# Antibody mutations at a helix and loop of a truncated hemoglobin

An aspartate in a surface loop marks this site on a group 1 truncated hemoglobin from Micromonosporaceae, offering a binder both a charged side chain and an accessible backbone. Beside it lie hydrophobic residues bordered by charges of both signs. The binder is an antibody Fv, with its heavy and light chains each numbered sequentially. All structures and binding outcomes here come from computation, not from experiment.

Target sequence, possibly one domain of the protein: MNAAIDVLTPTQSMYERIGGAETVRSVVDRLYVLVIEDERLRGYFDNVDLASQKRHMAALLSQVLGGPKAYGGRDLAEAHAPLRITAEHYALVGDYLTAALLIAHAPRDVIDAVGEVLAASRGQIVRSVEPDAVQLASRAG

Starting antibody: VH: EVQLQQSGAELVRPGALVKLSCKASGFSLTKHAIHWVKQRPEQGLELIGWIKHDNGKIIYDPKFQDKASITADTSSNTAYLQLSSLTSEDTAVYYCARKDRGALAYWGQGTTLTVSS VL: DIKMTQSPSSMSASLGESVTITCKASRDVEKFLSWYQQKPWKSPKTLIYYADKLADGVPSRFSGSGSGQDYSLTISSLESDDTATYYCLQSVTKLVTFGSGTKLELK

The predicted pose of the binder on its target:
Amino acid sequence: MNAAIDVLTPTQSMYERIGGAETVRSVVDRLYVLVIEDERLRGYFDNVDLASQKRHMAALLSQVLGGPKAYGGRDLAEAHAPLRITAEHYALVGDYLTAALLIAHAPRDVIDAVGEVLAASRGQIVRSVEPDAVQLASRAG
Amino acid sequence: EVQLQQSGAELVRPGALVKLSCKASGFSLTKHAIHWVKQRPEQGLELIGWIKHDNGKIIYDPKFQDKASITADTSSNTAYLQLSSLTSEDTAVYYCARKDRGALAYWGQGTTLTVSS
Amino acid sequence: DIKMTQSPSSMSASLGESVTITCKASRDVEKFLSWYQQKPWKSPKTLIYYADKLADGVPSRFSGSGSGQDYSLTISSLESDDTATYYCLQSVTKLVTFGSGTKLELK
Repeated sequence: MNAAIDVLTPTQSMYERIGGAETVRSVVDRLYVLVIEDERLRGYFDNVDLASQKRHMAALLSQVLGGPKAYGGRDLAEAHAPLRITAEHYALVGDYLTAALLIAHAPRDVIDAVGEVLAASRGQIVRSVEPDAVQLASRAG
Repeated sequence: EVQLQQSGAELVRPGALVKLSCKASGFSLTKHAIHWVKQRPEQGLELIGWIKHDNGKIIYDPKFQDKASITADTSSNTAYLQLSSLTSEDTAVYYCARKDRGALAYWGQGTTLTVSS
Repeated sequence: DIKMTQSPSSMSASLGESVTITCKASRDVEKFLSWYQQKPWKSPKTLIYYADKLADGVPSRFSGSGSGQDYSLTISSLESDDTATYYCLQSVTKLVTFGSGTKLELK
């Protein structure tokens, strides 16, 4: 019965398939190396508790991939609002995370799942870039 | 190019108050923190604290919490270190510095403070 | 609060020799460790960042290694210009912590 379940019903999460906690830690370590080397991004990371931030990122990524649900951090919008992250910088961090996953040989469905979360989370993380509705209204007025 | 220009040497009496400055160029104090570091004669380097103006964050090493006051003025892009109730233990060179790639990569030239009775 | 134990406190060596200076952190600093050279009356100069990456303009005879709690700076083929005090710094936490320094003198 269990052999049939293994063949027909996937029981492993994406988290388990990429190698669990060890791989997630490696991906997060790589991400932070890439970020500190980029002068456009490193300022976001120079004045934080990096050990804590990396643990939070690892917990969040693990949860996104169906691993342990240990992320107890603040709401993404609340945590990122003071940073005033631009759309350009958000995209760069996303690209680096994707690169780190590719270097770790993450399968395509993992890459796609992370990409979907990045897209869905963008509005919570990027500083508000409201459409120019107010500006358009004043021009129409 | 990033540069940090510090104010000139100070000779002061015990009990006095002094305010040292660090003018940044090539970057904004709203984007990067300025760290203050103390070095007594023939001694090592000690963090005093740092300020990043964009979020009003000021962090002090506990040893300096009652000695130092760190402020900044974004209009002049200048950070300040104020030291109070000066004693001979405050005789030191004071540096300002900025991080890059996780290291304190940019340093001011240092300000020598001498507390003399 | 992370404590950095740097050793030795001082050393003497001859031109052309190799020396190694160590730093031990009280906790994992995740390779956020940097090395500095300071000459008398001068500001510190960055040699190594992220444990093993050479800062711009620093000669390749300087190298860093380590992970976790244990880190080393190696200076190969010592030159007279290497007479200085060397410091490590952990920057994994908000309050960066310096090692106590190693004074290197050439014989």

In the starting model, heavy Lys99 hydrogen-bonds to the backbone of that aspartate, target Asp46, while heavy Trp50 rests on target Asn47. Heavy Asp100, heavy Arg101 and light Glu30 form salt bridges with target Arg42, Glu37 and Lys54, respectively. Light Phe32 and Tyr50 cover the hydrophobic patch of target Val33, Ile36 and Leu50. Each mutant is compared with the parent sequence, meaning the best design up to that point.

## Leucine in place of heavy Gly102

With leucine in place of Gly102, in heavy CDR3, predicted binding is stronger. Glycine only grazes target Asp46, whereas leucine packs against it and against Ile36 and Leu50, probably filling a space beside the hydrophobic patch. Heavy His35 gains a hydrogen bond to target Asn47, and light Phe32 meets target Lys54. Heavy Asp100 loses its packing against target Arg42 but keeps the salt bridge. This mutant becomes the parent sequence.

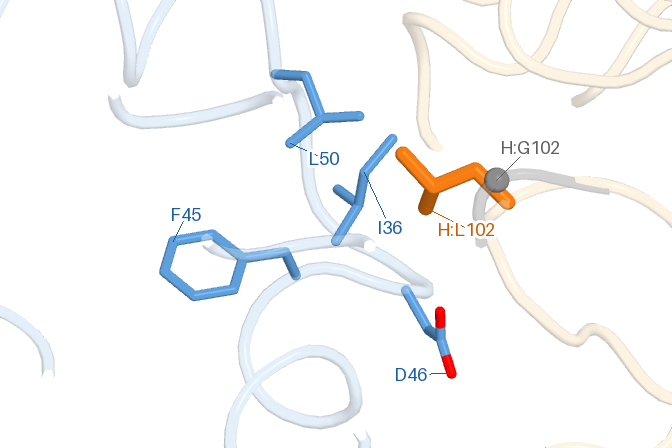
Leucine in place of heavy Gly102 near target Ile36, Phe45, Asp46 and Leu50, with the old side chain gray, the new one orange and target residues blue. The close-ups each come from a single predicted structure, whose polar contacts are dashed; the text counts only contacts that most of the models share.

## Tyrosine in place of heavy Lys99

Tyrosine in place of Lys99, also in heavy CDR3, brings a large predicted loss. The ring packs on target Asp46 and Asn47 but does not reproduce lysine's hydrogen bond to the Asp46 backbone. Heavy Leu102 also loses its packing on Asp46, and light Val92 its packing on target Leu50. Aromatic bulk seems a poor substitute for a flexible, charged hydrogen-bond donor, and lysine stays.

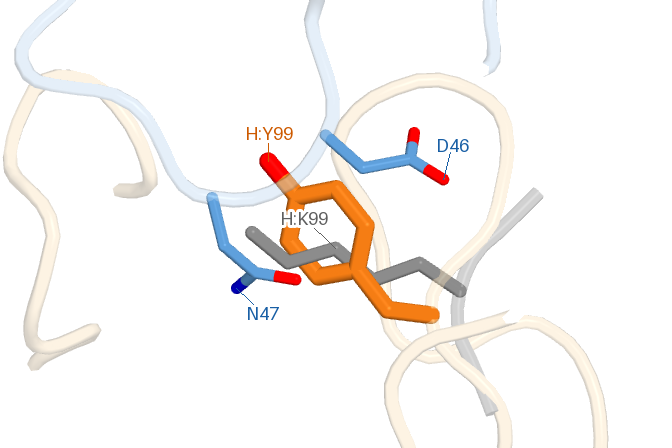
Tyrosine in place of heavy Lys99, with target Asp46 and Asn47.

## Leucine in place of light Lys53

The mutant with leucine in place of Lys53, in light CDR2, is predicted to bind more weakly and is set aside. Lysine lies at the edge of contact with target Val33 and Glu37; leucine packs on Val33. Heavy Leu102 exchanges target Asp46 for Phase-adjacent contact with Phe45, light Glu30 engages target Lys54 more closely, and the heavy His35 hydrogen bond disappears. The added packing may not repay the removal of a positive charge near Glu37.

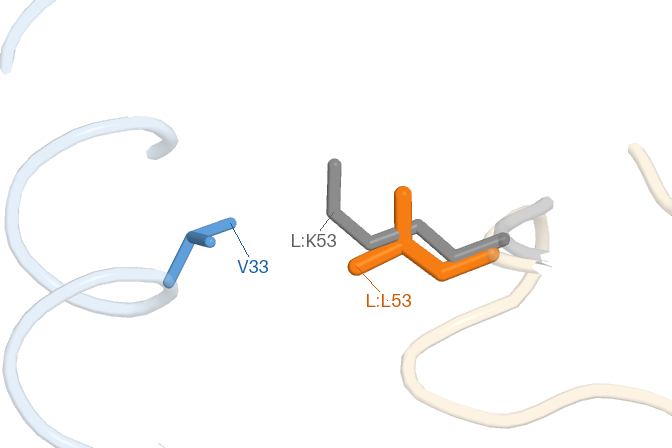
Leucine in place of light Lys53 beside target Val33, with the old binder laid onto the new pose.

## Arginine in place of heavy Lys99

Predicted binding is much weaker with arginine in place of heavy Lys99. The charge is conserved, yet arginine only brushes target Asp46 and Asn47, and the backbone hydrogen bond is gone. Positive charge alone is apparently insufficient: the reach and compact tip of lysine seem to matter too.

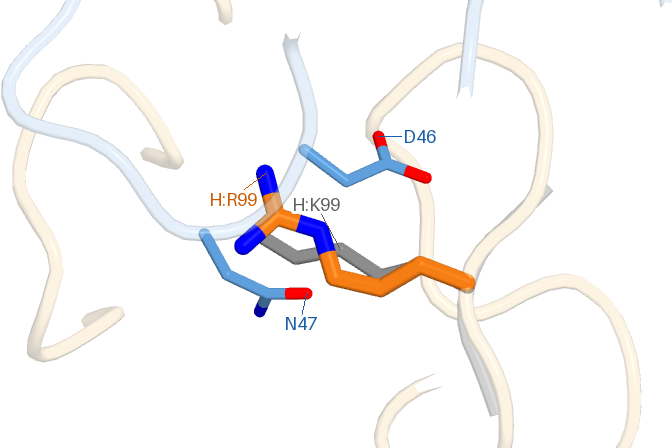
Arginine in place of heavy Lys99, with target Asp46 and Asn47.

## Aspartate in place of light Ser91

Aspartate in place of Ser91, in light CDR3, ranks far lower. Serine makes marginal contact with target Leu50, while the mutant yields no reliable model of the complex. Burying a carboxylate beside a hydrophobic residue would be costly, although there are no dependable contacts to confirm this explanation.

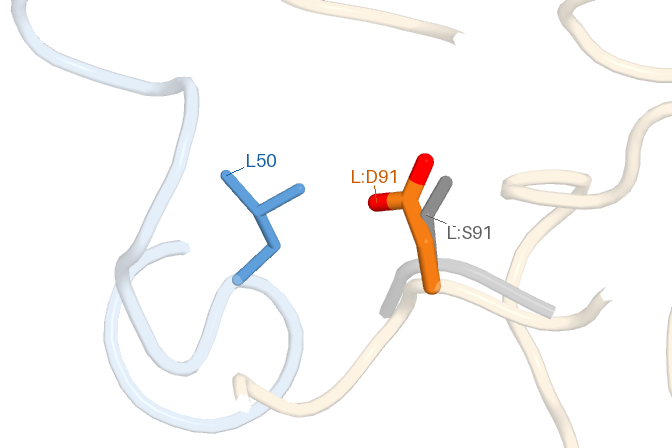
Aspartate in place of light Ser91 near target Leu50, with the mutant laid onto the earlier design's pose.

## Tyrosine in place of heavy Asp100

A predicted loss follows from tyrosine in place of Asp100, in heavy CDR3. The salt bridge to target Arg42 gives way to packing, and heavy Arg101 stops packing on that same residue. Aromatic rings often lie favorably against arginine, but here the charge pair appears to be worth more.

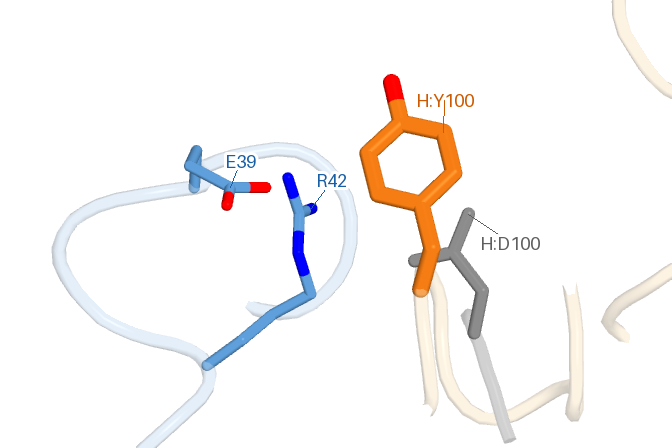
Tyrosine in place of heavy Asp100, with target Glu39 and Arg42.

## Phenylalanine in place of light Ser91

With phenylalanine in place of light Ser91, the antibody is predicted to bind far more weakly. A hydrophobic ring might seem suited to serine's position near target Leu50, but no trustworthy pose emerges. Since aspartate fares similarly, the position may need a small, uncharged residue, perhaps to preserve the shape of the antibody's own loop.

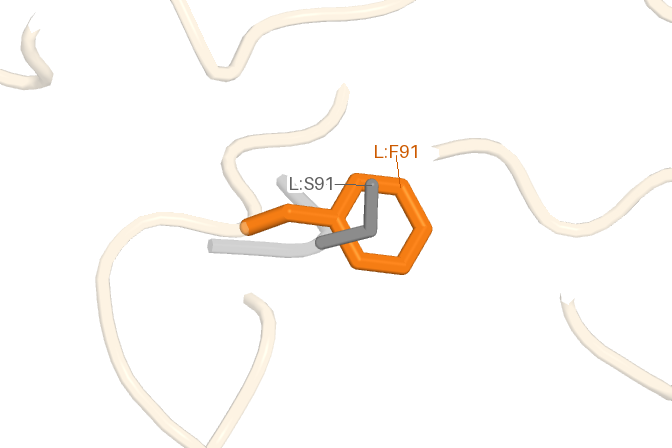
Phenylalanine in place of light Ser91, with no target residue close enough to be drawn.

## Glycine in place of heavy Ala33

Glycine in place of Ala33, in heavy CDR1, gives much weaker predicted binding. Both residues make only faint contact with target Asn47, so the direct contacts explain little. Nearby, heavy His35 loses its hydrogen bond to Asn47 and heavy Leu102 its packing on target Asp46. The alanine methyl may help support the surface that receives the target loop.

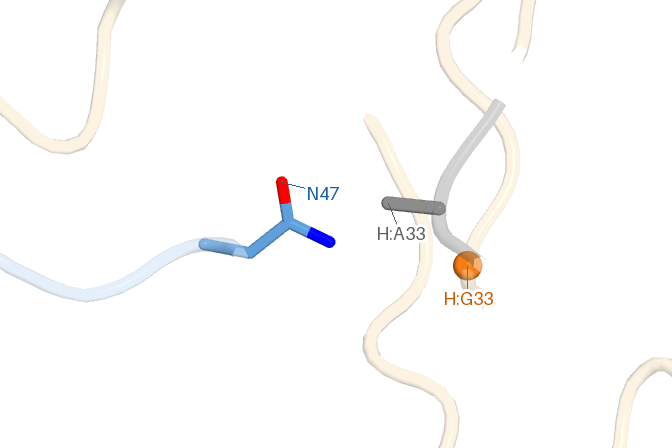
Glycine in place of heavy Ala33, with target Asn47.

## Tryptophan in place of light Phe32

Tryptophan in place of Phe32, in light CDR1, leaves predicted binding essentially unchanged. Phenylalanine packs on target Leu50 and Lys54; tryptophan keeps Leu50 and trades Lys54 for Val33 and Ile36. Meanwhile, light Tyr50 loses target Ile36 and heavy His35 loses its hydrogen bond. The larger ring seems to redistribute packing without improving it, and the parent sequence retains phenylalanine.

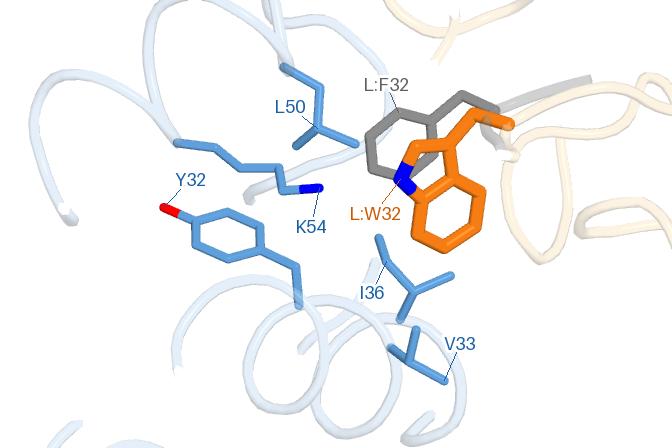
Tryptophan in place of light Phe32, with target Tyr32, Val33, Ile36, Leu50 and Lys54.

## Tryptophan in place of heavy Lys99

Tryptophan in place of heavy Lys99 produces a large predicted loss. Where lysine packs on target Asp46 and bonds to its backbone, the mutant has no convincing pose at all. Tyrosine, arginine and tryptophan all have bulkier, planar ends, which suggests that this position suits a slender side chain ending in an amine.

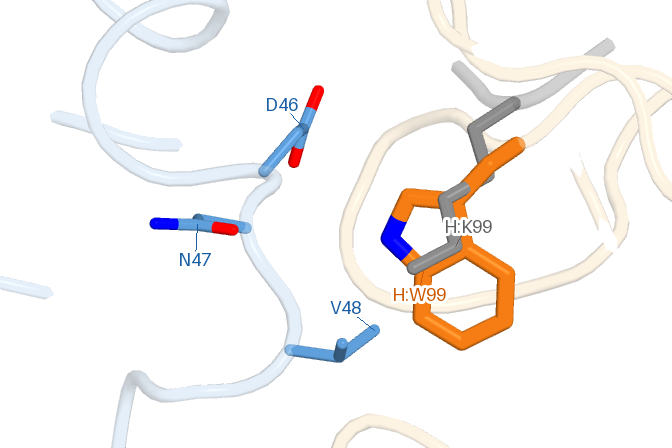
Tryptophan in place of heavy Lys99, with target Asp46, Asn47 and Val48.

## Tyrosine in place of heavy Leu102

The mutant carrying tyrosine in place of heavy Leu102 ranks far below the parent sequence. Leucine fits among target Ile36, Asp46 and Leu50, but with tyrosine the complex cannot be modelled with confidence. The space that glycine leaves open is probably too small for a long, rigid ring.

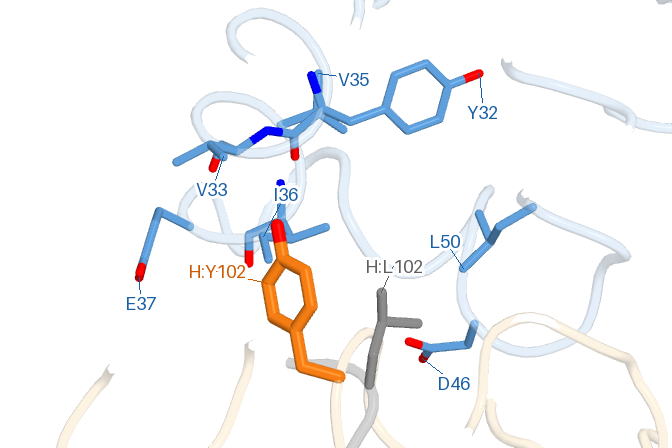
Tyrosine in place of heavy Leu102 near target Ile36, Glu37, Asp46 and Leu50, with the mutant laid onto the earlier design's pose.

## Valine in place of heavy Asp100

Predicted binding is weaker with valine in place of heavy Asp100. Valine scarcely reaches target Arg42 and cannot form aspartate's salt bridge. Heavy Arg101 again loses its packing on Arg42, and light Tyr50 loses target Ile36. That a small and a large neutral residue both fall short points to the negative charge as the useful feature.

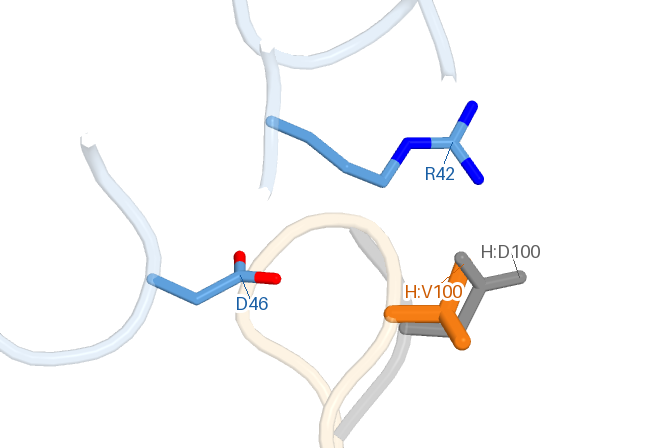
Valine in place of heavy Asp100, with target Arg42 and Asp46.

## Threonine in place of heavy Ala33

Threonine in place of heavy Ala33 is predicted to bind much more weakly. Alanine's slight contact with target Asn47 becomes an equally slight one with Asp46. As with glycine, the heavy His35 hydrogen bond and the packing of heavy Leu102 on Asp46 are lost. A smaller and a larger residue thus have similar effects, implying a narrow tolerance for size.

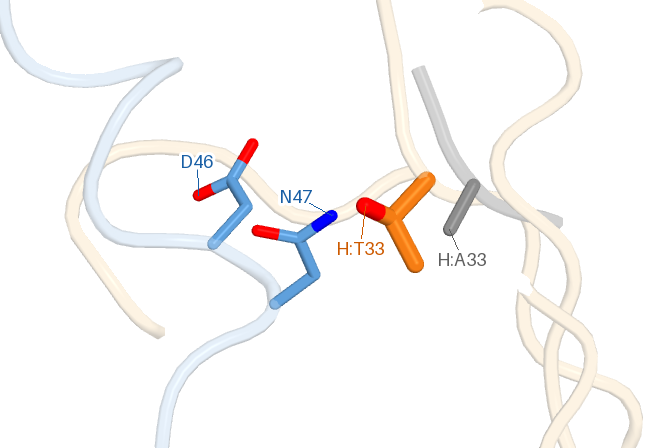
Threonine in place of heavy Ala33, with target Asp46 and Asn47.

## Serine in place of light Tyr49

Serine in place of Tyr49, a light-chain framework residue, causes a large predicted loss. Tyrosine both packs on target Glu37 and hydrogen-bonds to it, whereas the mutant has no dependable pose. Serine keeps a hydroxyl but presumably lacks the length to deliver it, as well as the ring that supplies the packing.

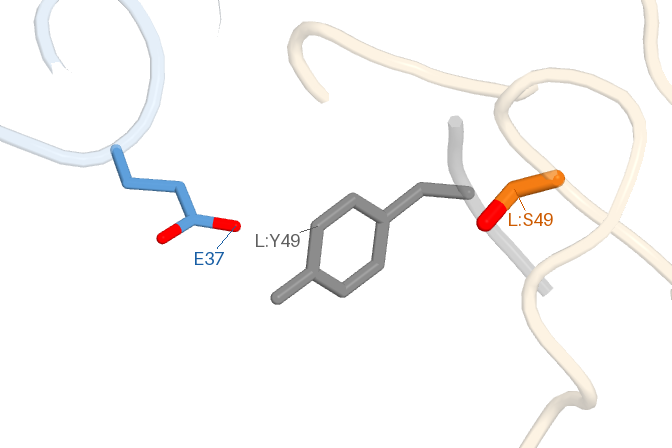
Serine in place of light Tyr49, with target Glu37.

## Leucine in place of light Tyr50

Leucine in place of Tyr50, in light CDR2, gives a predicted gain. Tyrosine packs on target Val33 and Ile36, while leucine keeps only Ile36, and heavy His35 loses its hydrogen bond to target Asn47. These reduced contacts do not explain the improvement, though a compact aliphatic side chain may sit more comfortably against the helix. The mutation joins heavy Leu102 in the parent sequence.

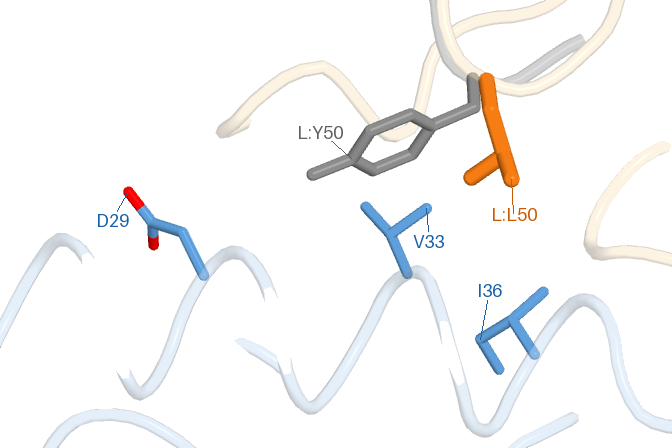
Leucine in place of light Tyr50, with target Asp29, Val33 and Ile36.

## Lysine in place of heavy Leu102

With lysine in place of heavy Leu102, predicted binding is far weaker. Lysine preserves the packing on target Ile36, Asp46 and Leu50 and adds hydrogen bonds to the backbone of Phe45, Asp46 and Val48. However, heavy Asp100 now lies close to the like charge of target Asp46. That repulsion, together with the cost of stripping water from a lysine in a partly hydrophobic space, may outweigh the new bonds.

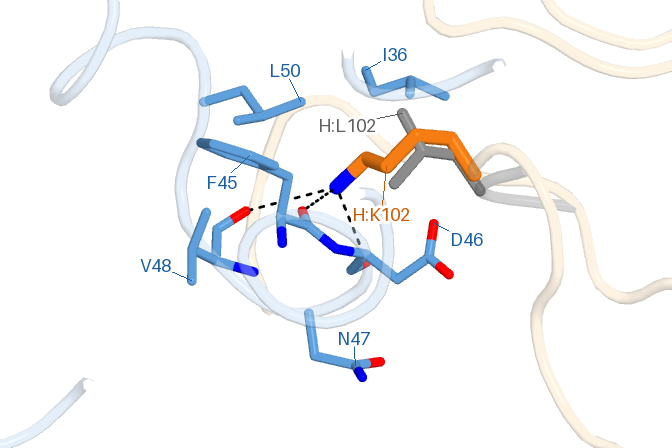
Lysine in place of heavy Leu102, with target Ile36, Phe45, Asp46, Val48 and Leu50.

## Glycine in place of light Leu50

Glycine in place of light Leu50 ranks much lower. Leucine's packing on target Ile36 disappears, and glycine makes no consistent contact with the target. A new hydrogen bond from heavy Lys52 to the backbone of target Gly43 does not make up the difference. The advantage of leucine over tyrosine therefore seems to depend on retaining enough side chain to cover Ile36.

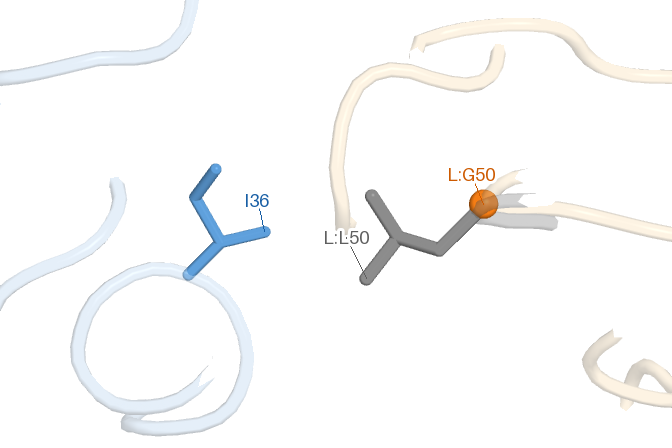
Glycine in place of light Leu50, with target Ile36.

## What the target asks of a binder

The best design carries leucine in place of both heavy Gly102 and light Tyr50. It is predicted to bind far more tightly than the starting antibody, and its interface is modelled with confidence.

Final antibody: VH: EVQLQQSGAELVRPGALVKLSCKASGFSLTKHAIHWVKQRPEQGLELIGWIKHDNGKIIYDPKFQDKASITADTSSNTAYLQLSSLTSEDTAVYYCARKDRLALAYWGQGTTLTVSS VL: DIKMTQSPSSMSASLGESVTITCKASRDVEKFLSWYQQKPWKSPKTLIYLADKLADGVPSRFSGSGSGQDYSLTISSLESDDTATYYCLQSVTKLVTFGSGTKLELK

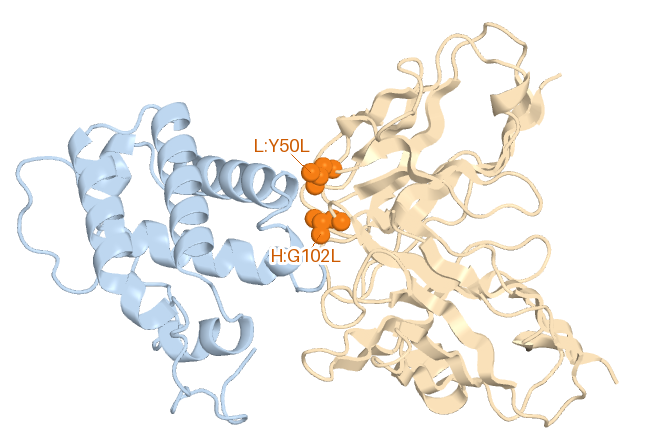
The whole final complex, with the target pale blue, the binder pale orange and the side chains that differ from the start shown as orange spheres.

The predictions favor medium-sized aliphatic side chains around target Ile36, supplied by leucine at heavy 102 and light 50. Light 32 accepts either phenylalanine or tryptophan against target Leu50. Around this hydrophobic center, they favor specific polar partners: heavy Lys99 for the backbone of target Asp46, heavy Asp100 for target Arg42, and light Tyr49 and Lys53 for target Glu37. The salt bridges of heavy Arg101 and light Glu30, the packing of heavy Trp50 and the backbone hydrogen bond from light Val92 to target Leu50 also persist, although no mutation tests them directly.

The changes to avoid, according to the predictions, are glycine at either leucine position, tyrosine or lysine at heavy 102, bulkier replacements for heavy Lys99, and neutral replacements for heavy Asp100. Heavy Ala33 and light Ser91 are best kept small and as they are, despite hardly touching the target. Throughout, a side chain whose size and charge suit its surroundings appears to matter more than additional contacts.